# A nanobody against a DUF4262 protein, swap by swap

Let's begin with the surface our nanobody covers: a patch of loops and short helical stretches on a DUF4262 domain-containing protein from Streptomycetaceae. It presents a mixture of glycines, charged groups and hydrophobic side chains.

Here is the target: MAHVQEHGWHVIGVGGGGDVPDWAFTVGLWHSHRIPEISMFGLDLHGLMHWVGDAATLLRDGAPREPGILLPDVVEGYQLRLQSVDNSWYRALFGTAVGFYRQTPVPIVQMVWPDREHRWPSDEQASPGCRAQPNLHLPVGRHPQGVWTEEAAWP

And here is the starting nanobody: EVQLVESGGGLVQPGGSLRLSCAASGFTFYHSAMSWVRQAPGKGLEWVATIGGRGDYADYVDSVKGRFTISRDNAKKSLYLQMNSLRAEDTAVYYCAKGNNYLPGGPPEYRGQGTLVTVSS

A model of the two together, with the target as the first chain:
Amino acid sequence: MAHVQEHGWHVIGVGGGGDVPDWAFTVGLWHSHRIPEISMFGLDLHGLMHWVGDAATLLRDGAPREPGILLPDVVEGYQLRLQSVDNSWYRALFGTAVGFYRQTPVPIVQMVWPDREHRWPSDEQASPGCRAQPNLHLPVGRHPQGVWTEEAAWP
Amino acid sequence: EVQLVESGGGLVQPGGSLRLSCAASGFTFYHSAMSWVRQAPGKGLEWVATIGGRGDYADYVDSVKGRFTISRDNAKKSLYLQMNSLRAEDTAVYYCAKGNNYLPGGPPEYRGQGTLVTVSS
Repeated sequence: MAHVQEHGWHVIGVGGGGDVPDWAFTVGLWHSHRIPEISMFGLDLHGLMHWVGDAATLLRDGAPREPGILLPDVVEGYQLRLQSVDNSWYRALFGTAVGFYRQTPVPIVQMVWPDREHRWPSDEQASPGCRAQPNLHLPVGRHPQGVWTEEAAWP
Repeated sequence: EVQLVESGGGLVQPGGSLRLSCAASGFTFYHSAMSWVRQAPGKGLEWVATIGGRGDYADYVDSVKGRFTISRDNAKKSLYLQMNSLRAEDTAVYYCAKGNNYLPGGPPEYRGQGTLVTVSS
């Protein structure tokens, strides 16, 4: 599901196929503001699109942009982590961005959310849903096998 | 169109049990995680539990862990919540929702009309 934004970028929502969870991402942030495109995964699609849009606004307004930076004030009571996305995922997960930039790879970050105990997906004690987020910093070939790597013909 | 219809609510004494059901239609059921959310009188929506599309995982809010069990039957396109050891604070309208509503946000995109659970002496 796509939304037109009045801020020089758009938020694209993707309903996953098969067992693949939903995700959302921006298109146009790099073009309009020289900030990385923002993505988020594995929650209700309406929420993902809303939070990605809010994060885009925060970054446009001067919040830190670097991977590894914690981003407060997107989800009330939580910090989210910006993590770089390896280029190997671009065609599989971000086809609209690839098309918009005419196959020029631009930076994309994943907005990683913690569980309700503020543990990250890398923590074995984190809730199963939190741990189910992809680790897009890893190249596709190094990512653990699962729902994110099983569908080579993603939308 | 996405339709979600909850049933199984009612009046129960503390310590009792109820089993909620949700009939789903209008989407490929097993493609979607499903959640239960609830709204106590005068309160906002609270996420209760989520189950993955194939039933491969489940998450619960701490206050119901060990007492509630979320499950699904993909052949019948049905979602369930078995509620045991019910307490007064479990009194709420319970909604079946499409998707993973784990983090707090606005209302779920798709939810049913709800079914009332009242736990009272």

We number each chain sequentially, without an antibody numbering scheme. Every structure here is a computed prediction, and every outcome comes from assessing that modelled interface, with nothing measured.

At the outset, the binder's CDR1 lies beside target G18, while CDR2 reaches target D19, P128 and G129. In CDR3, L103 sits among target L43, W51, V75, Y78 and W113. We compare each candidate with the template, meaning the best design so far.

## G105W

With G105W, in CDR3, the candidate is expected to be a far weaker binder. The template's glycine only grazes target W51, and with tryptophan there, the model cannot place the nanobody reliably. The large, rigid ring may not fit against this target helix. We keep the glycine.

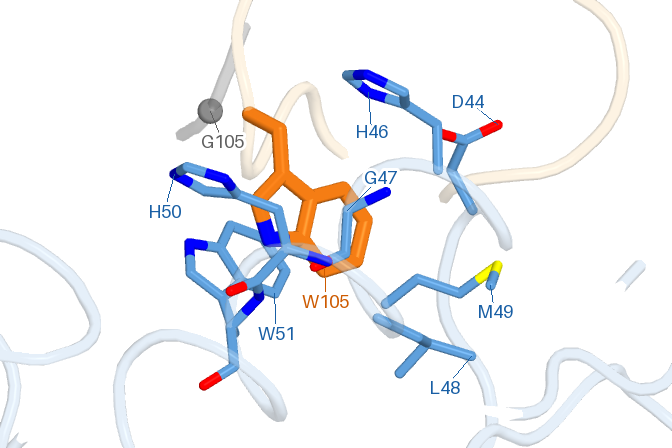
G105W is laid onto the template's pose, with the old residue in gray, the new side chain in orange, and target residues including H46, H50 and W51 in blue. Only one of the repeated predictions is pictured each time, with dashes for its possible hydrogen bonds; the description keeps to bonds found in a majority of the models.

## Y102D+E109I

The CDR3 pair Y102D+E109I scores far below the template. Binder Y102 normally rests against target W113, D115, R116 and S127, hydrogen-bonding with R116 and S127, whereas binder E109 just brushes target D44 and H46. The candidate has no dependable bound structure. Trading a well-engaged ring for a short acid is the likelier cause, but we cannot separate the swaps, and neither is kept.

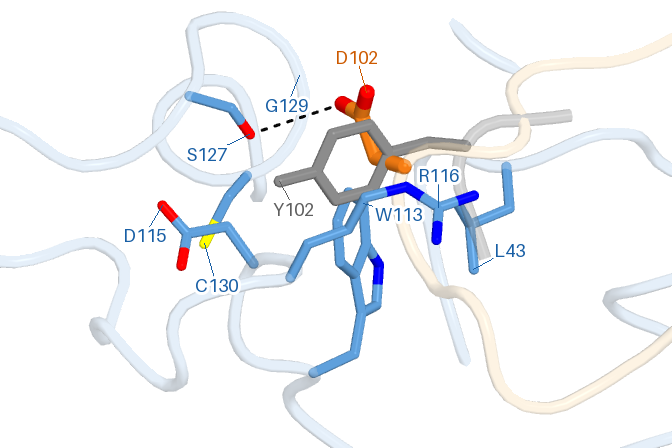
Y102D is shown with target W113, D115, R116 and S127.

## N100M

Next is N100M, which makes the nanobody less likely to bind, by the model. This CDR3 asparagine hydrogen-bonds to the backbone of target G42, leans on L43 and pairs backbone to backbone with D44. With methionine, the binding position becomes uncertain, plausibly because its side chain cannot replace the amide's hydrogen bond. The template stands.

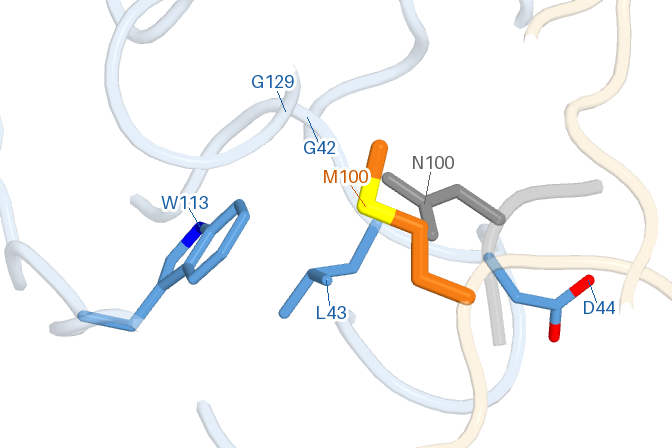
N100M appears beside target G42, L43 and D44.

## P104Y

P104Y is expected to reduce affinity sharply. The CDR3 proline lies against target Y78, and the tyrosine version yields no trustworthy arrangement to inspect. Proline restricts the backbone, so it may hold the loop in shape around binder L103; tyrosine would release that restraint while adding bulk. Proline stays.

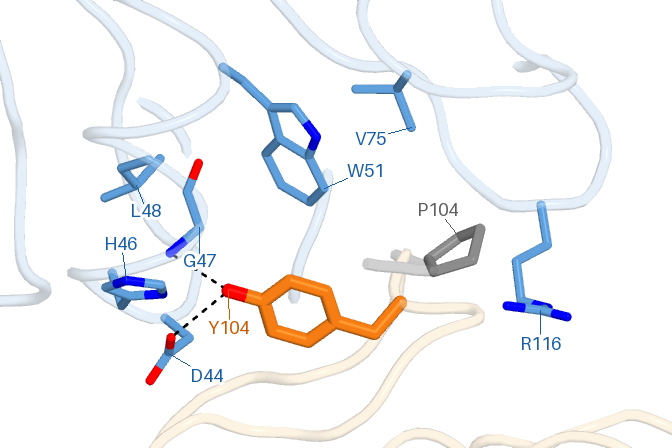
P104Y is drawn with target H46, G47, W51 and V75.

## H31D+Y102G

Combine H31D+Y102G, and the model finds binding much less likely. In the template, H31 of CDR1 touches target G18 and hydrogen-bonds to its backbone, while binder Y102 lies along target W113 and R116. The candidate settles into no convincing complex. Glycine removes the ring entirely, and aspartate may be repelled by target D19, so either swap could contribute. We take neither forward.

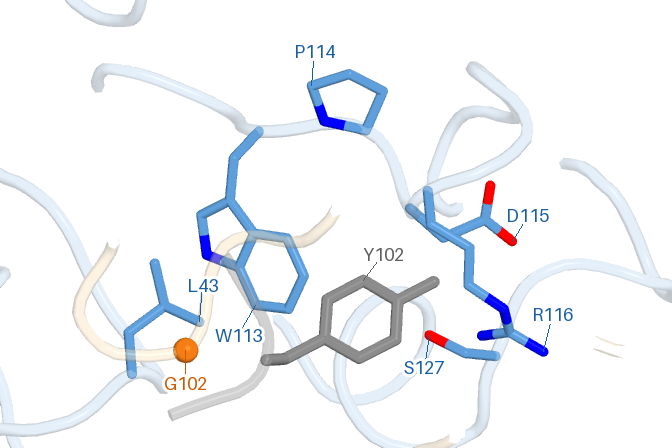
Y102G is shown among target W113, D115, R116 and S127.

## D59I

Over in CDR2, D59I scores far below the template. The aspartate hydrogen-bonds to the backbone of target G129, and with isoleucine the model loses confidence in the placement. An exposed backbone group generally prefers a polar partner, which a hydrocarbon side chain cannot be. That may explain the result, and we retain D59.

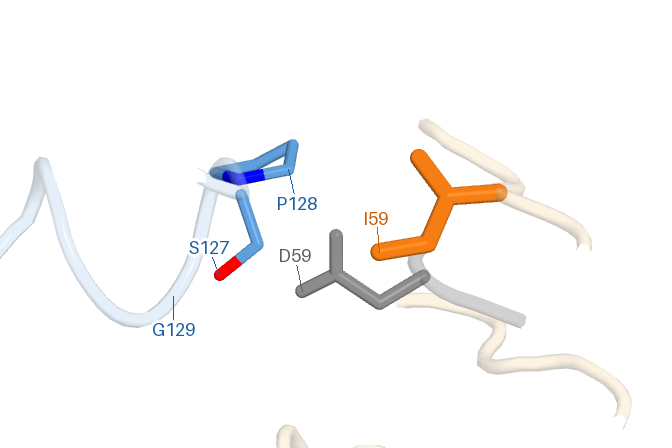
D59I appears next to target S127, P128 and G129.

## N100L

N100L gives us what is expected to be a much weaker binder. Leucine is close to asparagine in size, yet the contacts with target G42, L43 and D44 give way to an uncertain complex. Taken with methionine, this suggests that the position needs polar chemistry as well as a suitable shape. Asparagine remains.

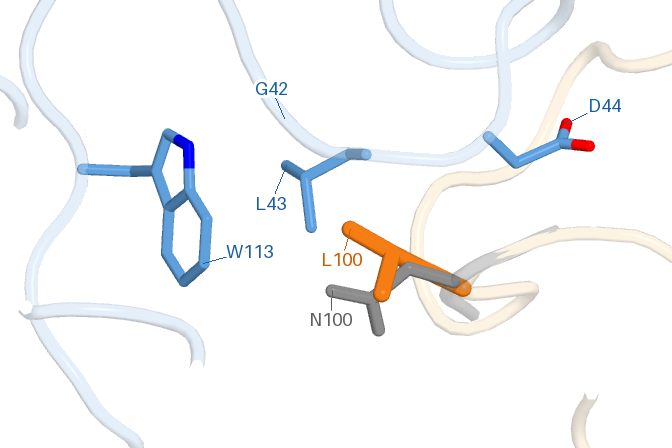
N100L is overlaid on the template's pose near target G42, L43 and D44.

## Y57W

Y57W, in CDR2, is expected to enhance affinity greatly. Tyrosine lies against target P128 and G129, and tryptophan keeps the same partners. Proline and glycine offer a compact surface for an aromatic face, and the broader ring probably covers it better. Elsewhere, binder E109 gains contact with target H46. This candidate becomes our template.

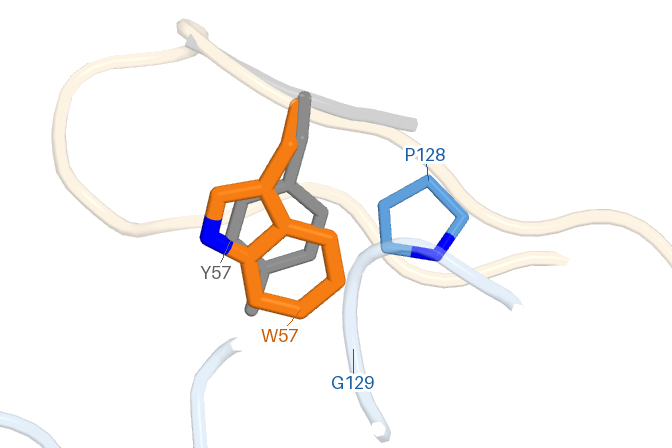
Y57W is shown against target P128 and G129.

## Y30S

With Y30S, in CDR1, the nanobody is more likely to bind, by the model. Tyrosine only skims target G18 and D19, and serine keeps a light touch on D19, while binder H31 loses a contact with target G17. These contacts do not explain the gain. We carry S30 forward alongside W57.

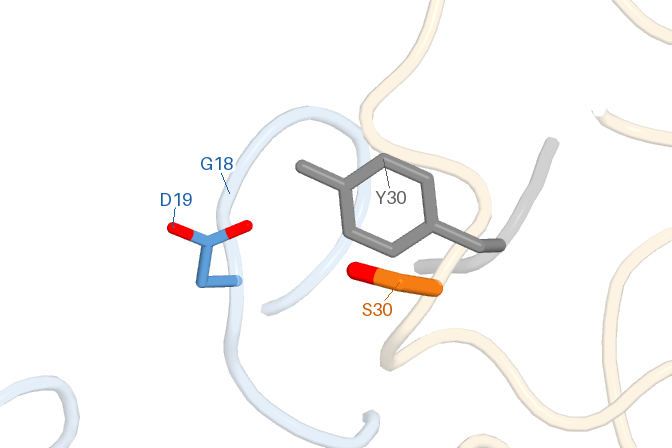
Y30S is drawn beside target G18 and D19.

## G52S+G105L

G52S+G105L scores about level with the template. Binder position 52, in CDR2, has no lasting contact with the target before or after. At 105, glycine's faint contact with target W51 becomes a leucine resting against H46, H50 and W51, but binder E109 loses a backbone hydrogen bond to target D44. So there is room for some bulk here, though added contact need not bring a net gain. The template is unchanged.

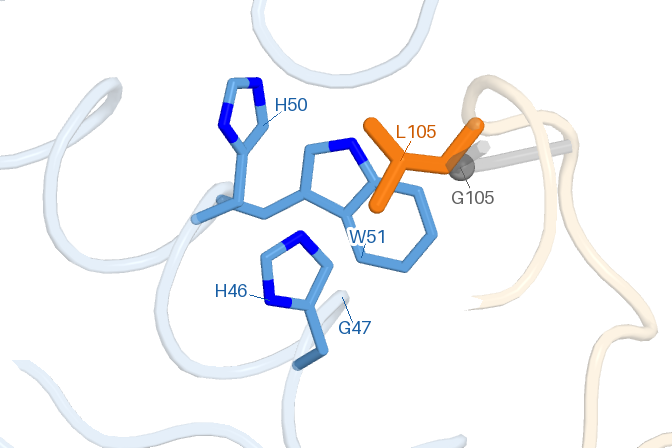
G105L appears with target H46, G47, H50 and W51.

## D59I with S30 and W57 in place

On the current template, D59I is again expected to make a far weaker binder. The aspartate's hydrogen bond to target G129 is forfeited, and no reliable complex emerges. Having tryptophan nearby apparently does not compensate, so D59 stays.

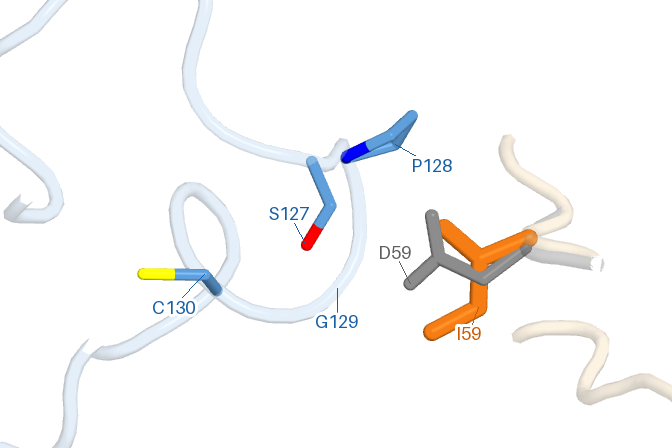
D59I is laid onto the template's pose beside target S127, P128, G129 and C130.

## W57V

W57V leaves the nanobody far less likely to bind, by the model. In this template, tryptophan covers target P128, G129 and A132; valine scarcely reaches P128. The backbone hydrogen bond from binder E109 to target D44 also goes. Together with the tyrosine comparison, this points to a need for a broad ring, and we keep W57.

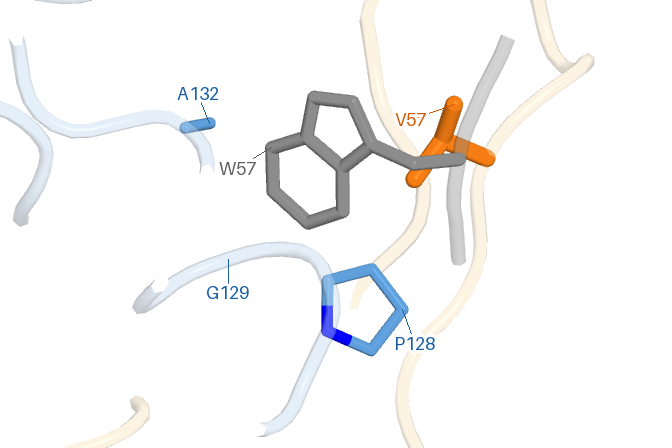
W57V is shown with target P128, G129 and A132.

## T28G+S30F

Back in CDR1, T28G+S30F is expected to leave affinity essentially unchanged. Binder T28 lightly touches target G18 and D19, and its replacement forms a backbone-to-backbone hydrogen bond with G18. At 30, serine's slight contact with target D19 gives way to a phenylalanine with no consistent partner. The swaps may each be neutral or may cancel, and we adopt neither.

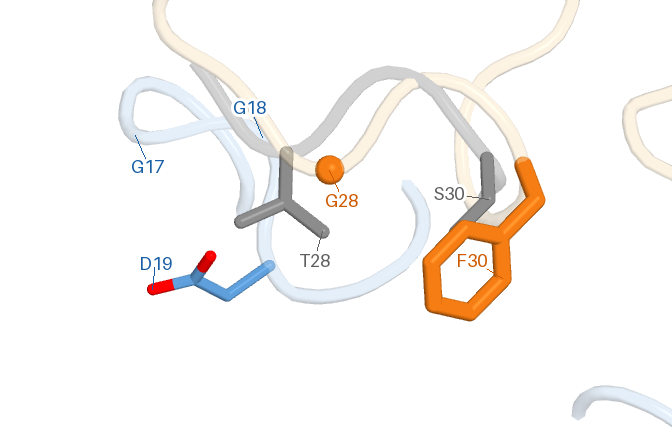
T28G+S30F is drawn near target G17, G18 and D19.

## K98Q

K98Q, at the base of CDR3, scores below the template. Lysine hydrogen-bonds to the backbone of target G15, whereas glutamine merely brushes target D44, and binder E109 loses its backbone bond to D44. Glutamine is shorter and uncharged, so reach, charge or both may matter. Lysine is retained.

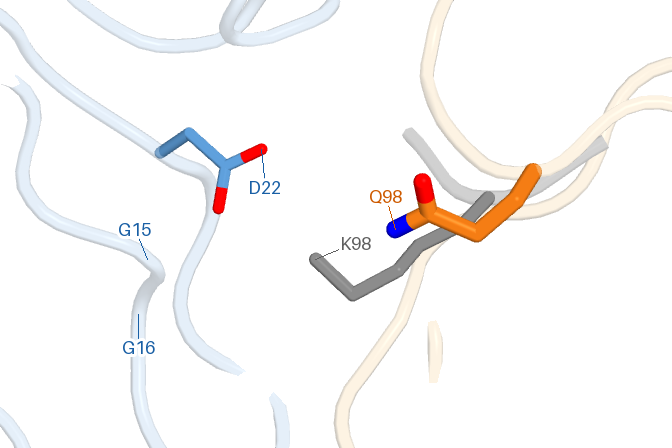
K98Q appears with target G15, G16 and D22.

## K98E

At the same position, K98E is expected to reduce affinity severely. Where lysine bonds to target G15, glutamate leaves the model unsure how the proteins meet. A carboxylate cannot donate that hydrogen bond, and nearby target acids such as D44 may repel it. That would fit a larger penalty than glutamine's. We keep K98.

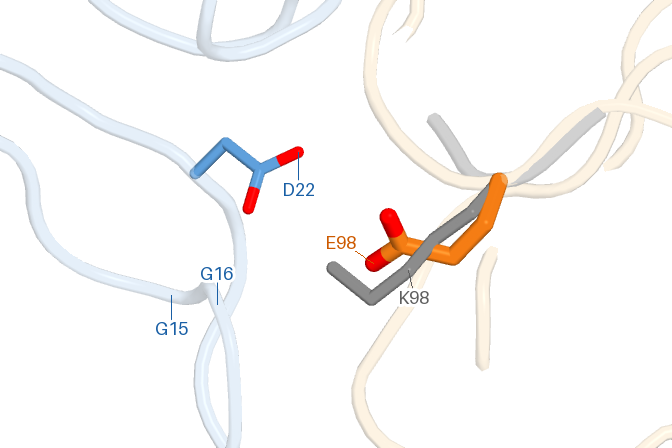
K98E is overlaid on the template's pose near target G15, G16 and D22.

## G52S+G106V

The candidate with G52S+G106V is expected to be a stronger binder. Neither glycine has a persistent target contact, and serine at 52 adds none. Valine at 106, in CDR3, nestles against target H46, G47, H50 and W51, although binder E109 gives up its backbone bond to target D44.

A compact hydrophobic side chain plausibly suits the space that target G47 leaves on this helix. Still, valine is never tested alone, and serine could contribute indirectly. Both swaps enter the template.

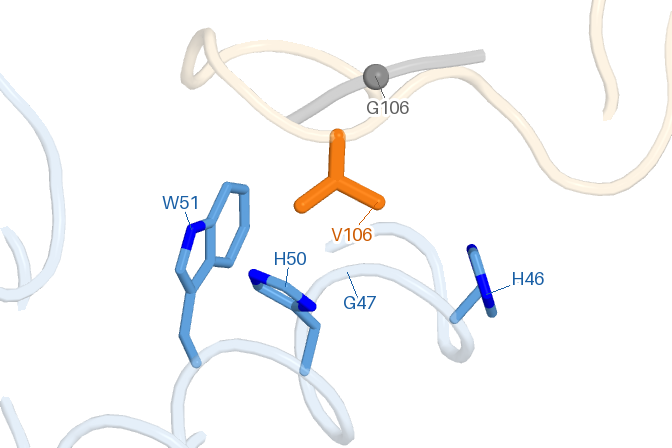
G106V is shown against target H46, G47, H50 and W51.

## H31K

H31K, in CDR1, is about as likely to bind as the template, by the model. Histidine contacts target G18, while lysine stretches along both G17 and G18, and binder R54 gains a salt bridge with target E150. The extra contacts bring no clear predicted benefit, so histidine stays.

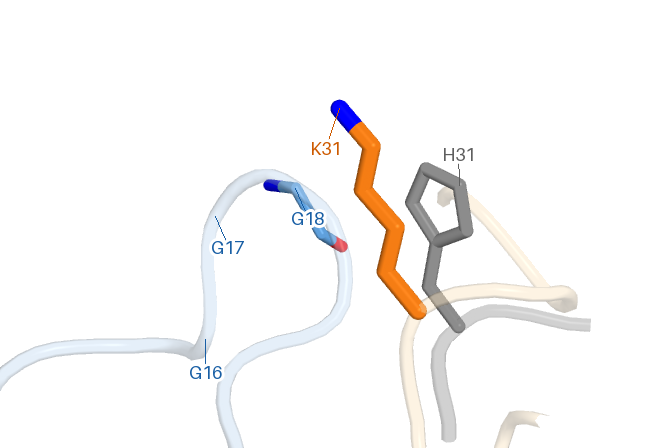
H31K is drawn beside target G16, G17 and G18.

## Y30S+G52S+Y57W+G106V

Our best design overall carries Y30S+G52S+Y57W+G106V. It scores far above the start, and its interface is predicted with confidence.

Here is its sequence: EVQLVESGGGLVQPGGSLRLSCAASGFTFSHSAMSWVRQAPGKGLEWVATISGRGDWADYVDSVKGRFTISRDNAKKSLYLQMNSLRAEDTAVYYCAKGNNYLPGVPPEYRGQGTLVTVSS

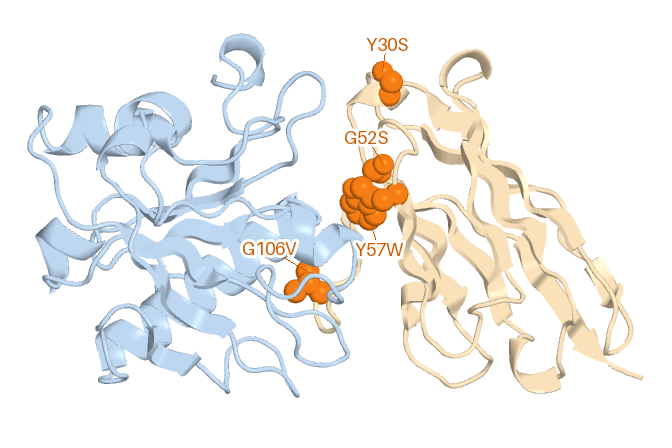
The whole complex shows the target in pale blue and the binder in pale orange, with side chains that differ from the start as orange spheres.

So what does this target want from a binder? The predictions favor a CDR3 that combines polar contacts with hydrophobic cover. Keep the binder's K98 positive, the amide of N100 beside target G42, and P104 against target V75 and Y78. Binder L103 occupies the hydrophobic patch around target W51 and W113, though we never vary it. Paired swaps also support an aromatic Y102 and a compact V106, the latter accompanied by S52.

In CDR2, the predictions favor a broad ring at 57, over target P128 and G129, and aspartate at 59, even though its hydrogen bond gives way to contact with target P128 in the final model. Binder R54, also unvaried, supplies a salt bridge to target D19. CDR1 appears more forgiving, with serine preferred over tyrosine at 30.

What the predictions would have us avoid in the binder is a hydrophobic replacement at 59 or 100, glutamine or especially an acid at 98, a small side chain at 57, and a bulky ring at 104 or 105.